The target is an RNI-like protein from Adineta, possibly a single domain of it.

Target sequence: MQQTNIHNFWTYVYIHSHYDPHLIQLPHITRTLTTLNLNSNRIGAEGAQHLADALRTNTTLTTLDLSWNGIGAEGAQHLADALRTNTTLTTLYLNGNRIGAEGAEHIADALRTNTTLTTLNLHSNSIGAEGAQHLADALRTNTTLTTLSLYWNGIGEKGAEHIADSMRTNTILTTLSLDWNEIGDEGAQLIADALRRNVSVNMV

Starting minibinder: MEAPLTEEERRDMREKFERNRRAYEKRAGRPFPEEFVREFDEIDEWTGRDFDEFLDRMRARGLGGLPDIRR

Every structure and binding outcome described here comes from computation, not from experiment.

The first candidate is Leu66Phe, which in this model appears to leave the binder no better or worse at binding the target. In the binder's C-terminal loop, leucine rests against target Asp179, Ile183 and Met203, while phenylalanine keeps Ile183 and trades the others for Leu178. This patch seems to accept either hydrophobic side chain. The starting sequence remains the working design.

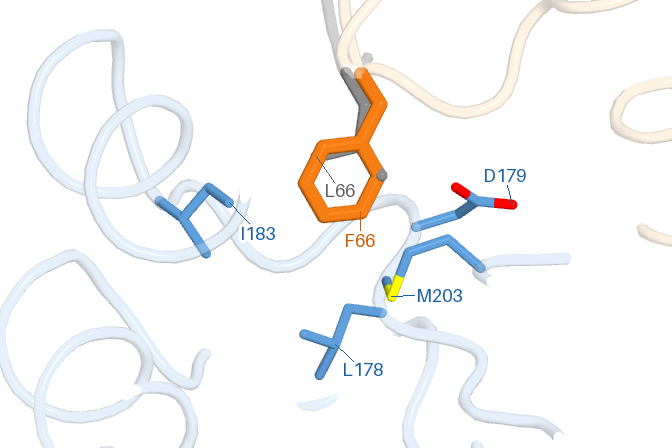
Leu66Phe, with the old side chain in gray, the new one in orange, and target Leu178, Asp179, Ile183 and Met203 in blue. Only one of the repeated predictions is pictured each time, with dashes for its possible hydrogen bonds; only those that persist from model to model count as bonds in the text.

The Ala3Glu variant is predicted to bind about as well as the working design. Alanine, in the N-terminal loop, touches target Arg42 and shares a backbone hydrogen bond with target Ser40. Glutamate adds a salt bridge to Arg42 but gives up the Ser40 bond, perhaps an even exchange. The mutation is not kept.

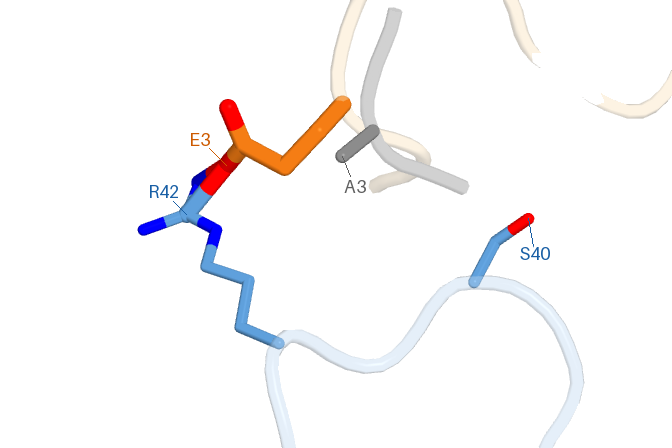
Ala3Glu beside target Ser40 and Arg42.

Provided Ala23Leu is present, the binder's hold on the target is predicted to tighten. Alanine at this helix 1 position has no stable contact, whereas leucine reaches target Glu182, probably covering its nonpolar stem. Binder Asn20 also gains a hydrogen bond to the Glu182 backbone, although binder Ala3 loses its bond to target Ser40. This candidate becomes the working design.

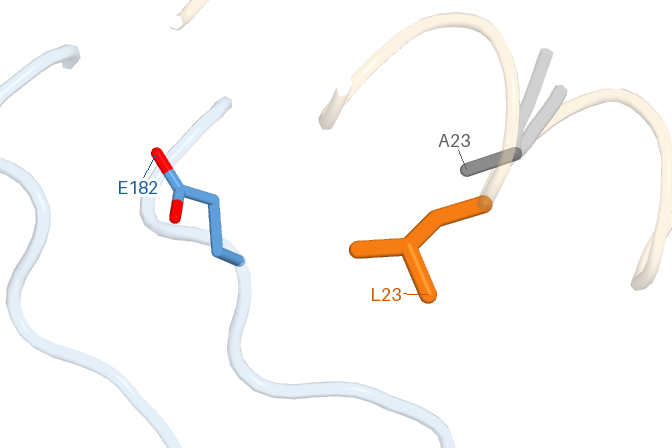
Ala23Leu beside target Glu182.

What Arg10Val does, basically, is boost predicted binding. Neither side chain at this helix 1 site makes lasting contact with the target, so direct contacts do not explain the gain. Elsewhere, binder Asn20 gains a hydrogen bond to the backbone of target Asn181 and packing against Glu182, binder Arg71 meets target Thr171, and binder Ala3 leaves target Arg42. The effect may come through how the helix sits. Val10 joins Leu23 in the working design.

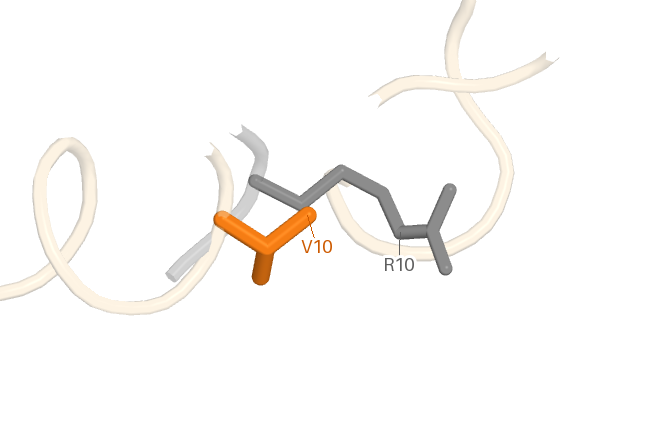
Arg10Val, with no target residue near enough to draw.

Carrying Phe51Tyr, the binder forms a modelled interaction far weaker than that of the working design. Phenylalanine in helix 3 lies against target Trp68 and Trp152, but tyrosine keeps only Trp68. The binder shifts, and its Asn20 loses hydrogen bonds to the backbone of target Asn181 and Glu182. New loop contacts with target Ala188 and Ala192 do not compensate. The added hydroxyl probably fits poorly in this aromatic site, and Phe51 stays.

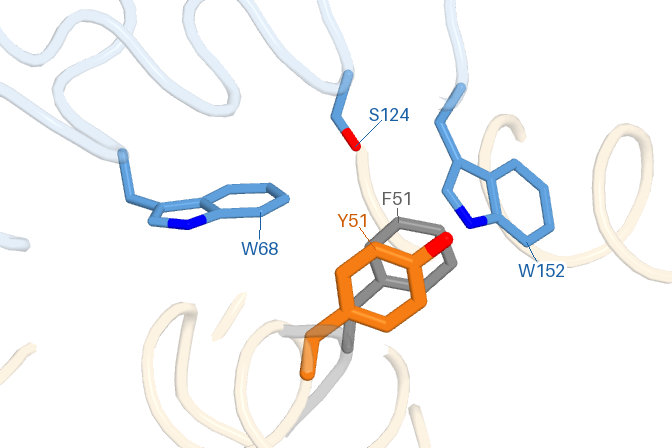
Phe51Tyr with target Trp68, Ser124 and Trp152.

In this model, Leu23Ala appears to leave the binder worse at binding the target. Restoring alanine, now with Val10 present, removes the contact with target Glu182, and binder Asn20 loses its hydrogen bonds to the backbone of target Trp180, Asn181 and Glu182. Leucine may therefore help position its neighbor one helical turn away, and it is retained.

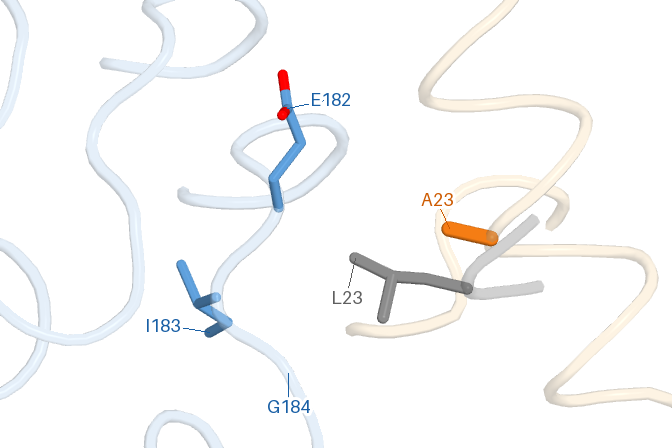
Leu23Ala with target Glu182, Ile183 and Gly184.

The Pro4Leu variant is expected to bind about as avidly as the working design. Neither residue at this N-terminal loop position settles against the target, so the extra hydrophobic surface apparently finds no partner. Pro4 stays.

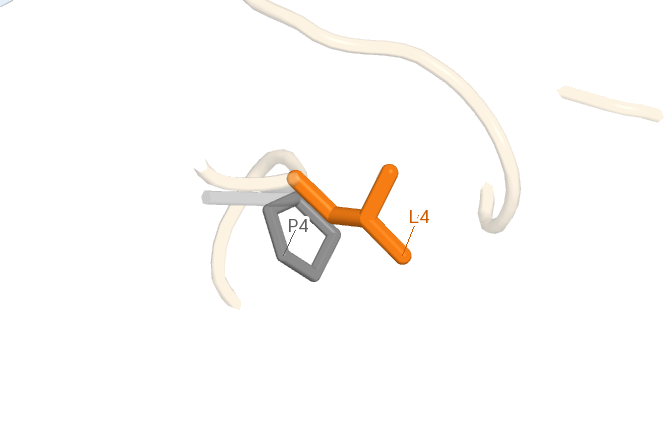
Pro4Leu, with no target residue close enough to show.

With Pro67Tyr present, the binder's hold is expected to loosen. Proline in the C-terminal loop merely brushes target Asp179, while tyrosine leans on target Ala188. However, binder Gly64 loses its backbone hydrogen bond with target Trp180, binder Asp52 its bond to target Asn95, and binder Asn20 its packing against target Glu182. Proline's rigidity may matter more to the loop than a new contact does, and the mutation is dropped.

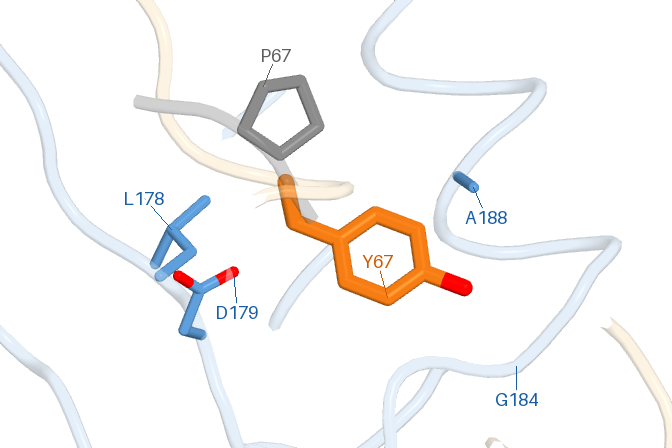
Pro67Tyr with target Leu178, Asp179, Gly184 and Ala188.

What Arg70Thr does is leave predicted binding about the same. Arginine in the C-terminal loop only grazes target Thr174 and Thr175, and threonine only grazes target Asn202. Binder Ile69 loses its packing against target Ile191, at no evident cost. The working design is unchanged.

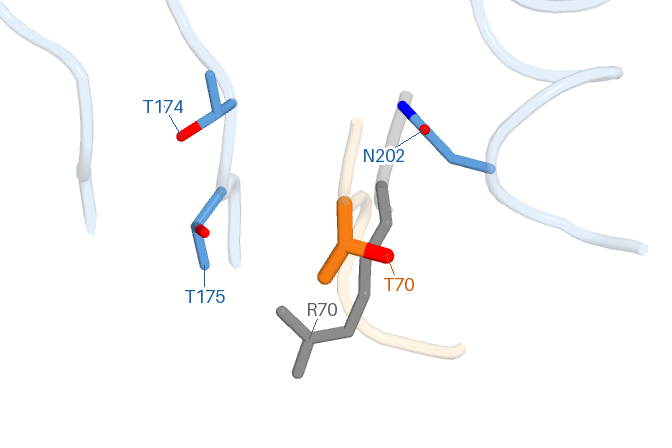
Arg70Thr with target Thr174, Thr175 and Asn202.

Carrying Leu23Thr, the binder is predicted to interact more weakly than the working design does. Threonine fails to hold leucine's contact with target Glu182, and binder Asn20 again loses its bonds to the target backbone from Trp180 to Glu182. As with alanine, the side chain is probably too short to support this part of helix 1. Leu23 stays.

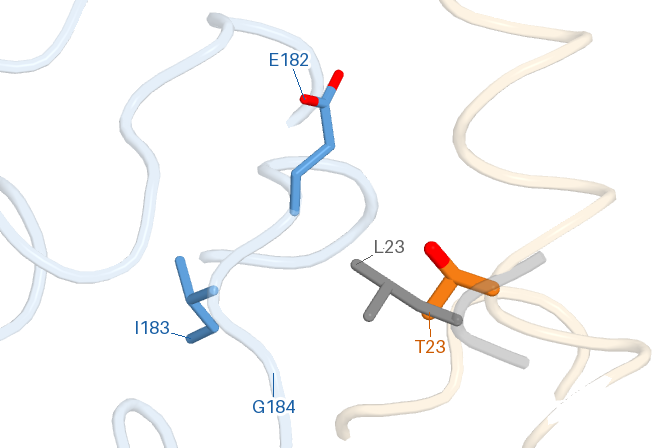
Leu23Thr with target Glu182, Ile183 and Gly184.

In this model, Leu55Arg appears to leave the binder far worse at binding the target. Leucine in helix 3 nestles against target Tyr151 and Trp152. With arginine, the binder cannot be placed reliably, so its new contacts are unknown. A long, charged side chain is plausibly hard to bury against these rings, and the candidate is set aside.

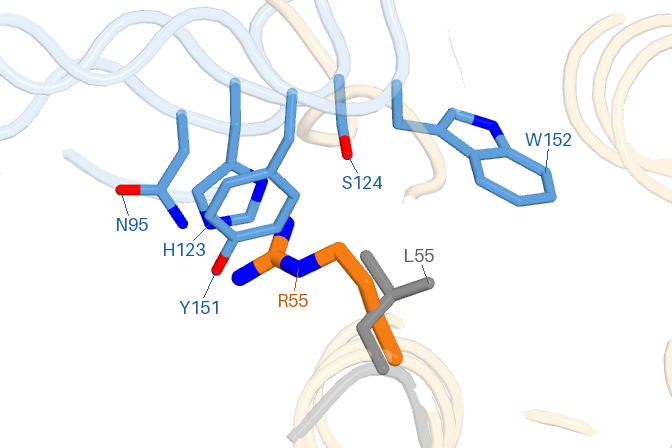
Leu55Arg laid onto the earlier design's pose, with target Asn95, His123, Ser124, Tyr151 and Trp152.

The Leu23Phe variant is predicted to bind less avidly than the working design. The ring keeps the contact with target Glu182 and adds Gly184, and binder Lys16 gains a hydrogen bond to target Ser126. Yet binder Asn20 loses its bonds to the backbone of target Trp180 and Asn181, and binder Glu9 stops packing against target Arg98. Taken with alanine and threonine, this suggests that fit matters more than bulk in seating helix 1. Leucine is kept.

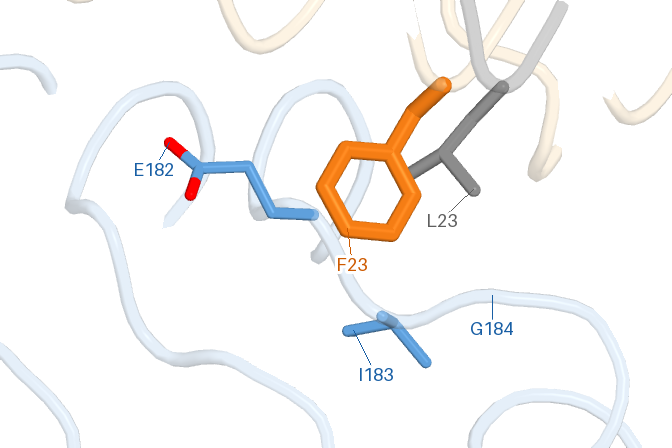
Leu23Phe with target Glu182, Ile183 and Gly184.

With Asp56Asn in place, the binder's predicted grip holds steady. Both side chains at this helix 3 position only skim target Tyr151, so the charge seems dispensable. Binder Gly64 loses its bond with target Trp180, and binder Arg71 its contact with target Thr171, without a clear penalty. The mutation is not carried forward.

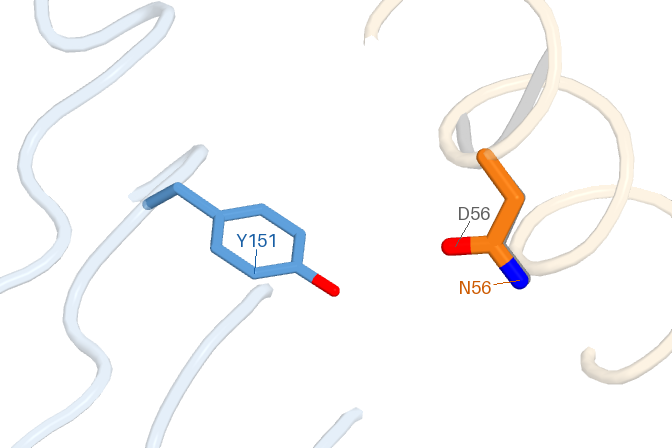
Asp56Asn beside target Tyr151.

What Met1Lys does, basically, is leave computed binding as it was. The terminal methionine hardly reaches target Arg42, and lysine finds no stable partner, so little seems to be at stake here. Binder Asn20 loses its bond to the backbone of target Asn181. The working design keeps Met1.

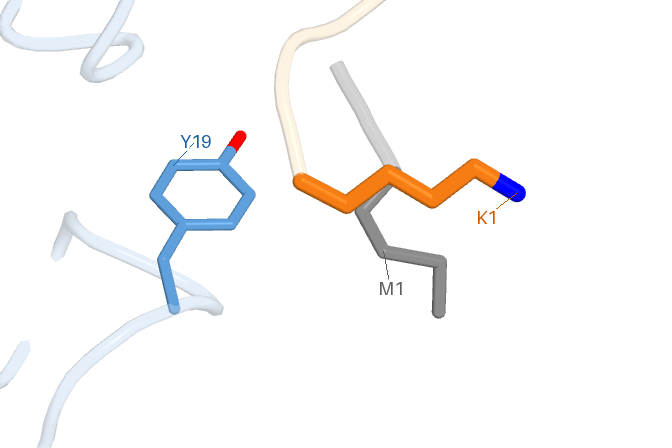
Met1Lys with target Tyr19.

Carrying Arg59Val, the binder forms a modelled interaction that roughly matches that of the working design. Valine in helix 3 preserves the packing against target Tyr151 but not the salt bridge with target Asp179. Hydrogen bonds also vanish from binder Asn20 to target Trp180 and Asn181, and from binder Asp52 to target Asn95. New packing may offset this, as binder Leu55, Leu63 and Leu66 meet target His123, Trp180 and Asp179, respectively. Arg59 stays.

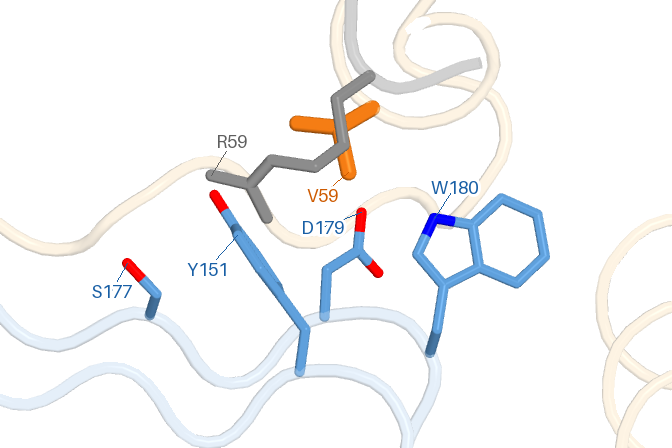
Arg59Val with target Tyr151, Ser177, Asp179 and Trp180.

In this model, Phe51Trp appears to make the binder neither better nor worse at binding. Like phenylalanine, tryptophan contacts target Trp68 and Trp152, and it adds a hydrogen bond to target Ser124. Binder Asn20 loses its bond to target Asn181, and binder Arg71 leaves target Thr171. Since a larger ring is tolerated, tyrosine's difficulty probably lies in the placement of its hydroxyl more than in its size. Phe51 is retained.

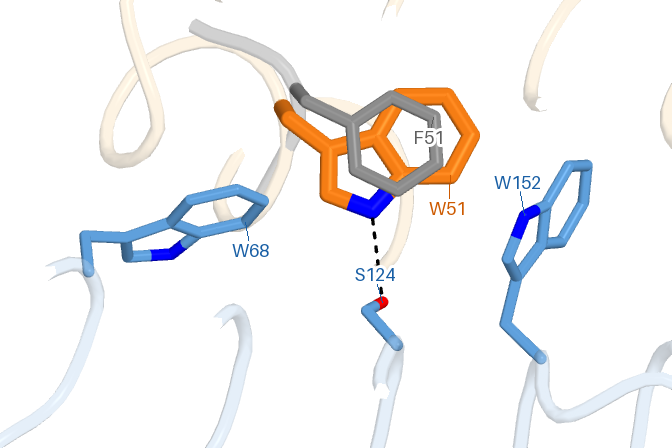
Phe51Trp with target Trp68, Ser124 and Trp152.

The Met58Val variant is expected to bind less avidly than the working design. Both residues touch target Trp180 from helix 3, but short, branched valine may cover the ring less well and suit the helix less. Binder Asn20 loses its bond to the Trp180 backbone, and binder Glu9 and Leu66 lose packing against target Arg98 and Ala188, respectively. New hydrogen bonds from binder Arg59 to target Ser177 and Val204 do not make up the difference. Met58 stays.

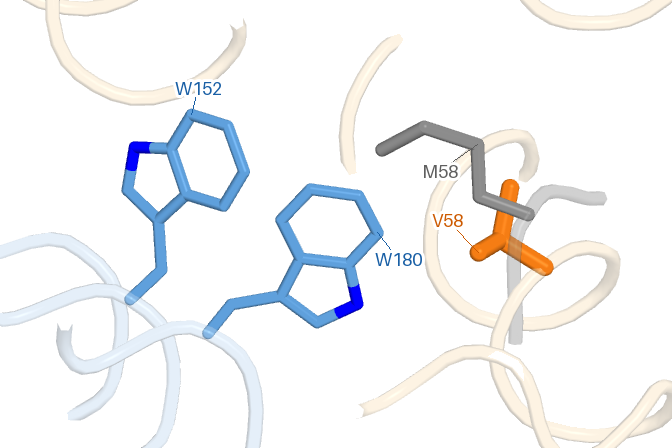
Met58Val with target Trp152 and Trp180.

Provided Asn20Gln is present, the binder's hold is expected to loosen. Asparagine in helix 1 hydrogen-bonds to the backbone of target Trp180, Asn181 and Glu182. Glutamine lies against target Trp152 and Trp180 and bonds to Glu182, but the backbone network is gone, probably because the extra methylene carries the amide too far. The binder's N-terminal loop gains contacts with target Ser40 and Arg42, which do not compensate. The mutation is dropped.

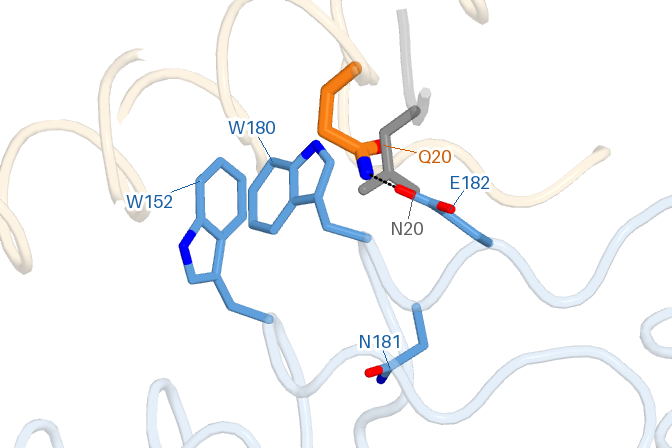
Asn20Gln with target Trp152, Trp180, Asn181 and Glu182.

The best design overall is Arg10Val/Ala23Leu, which has a confidently modelled interface and is predicted to bind far better than the starting minibinder.

Final sequence: MEAPLTEEEVRDMREKFERNRRLYEKRAGRPFPEEFVREFDEIDEWTGRDFDEFLDRMRARGLGGLPDIRR

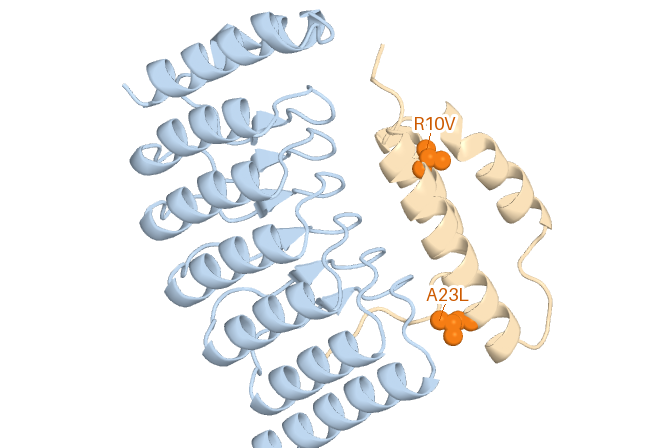
The final complex, with the target in pale blue, the binder in pale orange and the Arg10Val/Ala23Leu side chains as orange spheres.

The predictions favor a binder that covers the target's aromatic residues Trp68, Tyr151, Trp152 and Trp180 with nonpolar side chains. On binder helix 3, that means phenylalanine or tryptophan at 51, leucine at 55 and methionine at 58. On helix 1, they favor asparagine at 20 to bond with the target backbone from Trp180 to Glu182, leucine at 23 to rest on Glu182, and valine over arginine at 10, apparently for indirect reasons. The binder's C-terminal loop does well with leucine or phenylalanine at 66 and proline at 67. The final model also has salt bridges from binder Glu9 and Arg19 to target Arg98 and Glu182, hydrogen bonds from binder Asp52, and hydrophobic packing by binder Ile69, though no mutation tests these positions.

The changes to avoid, by these predictions, are tyrosine at binder position 51 and arginine at 55 above all, followed by glutamine at 20, valine at 58, tyrosine at 67, and alanine, threonine or phenylalanine at 23. The substitutions tried at 1, 3, 4, 56, 59 and 70 make little computed difference, even where they add or remove a salt bridge.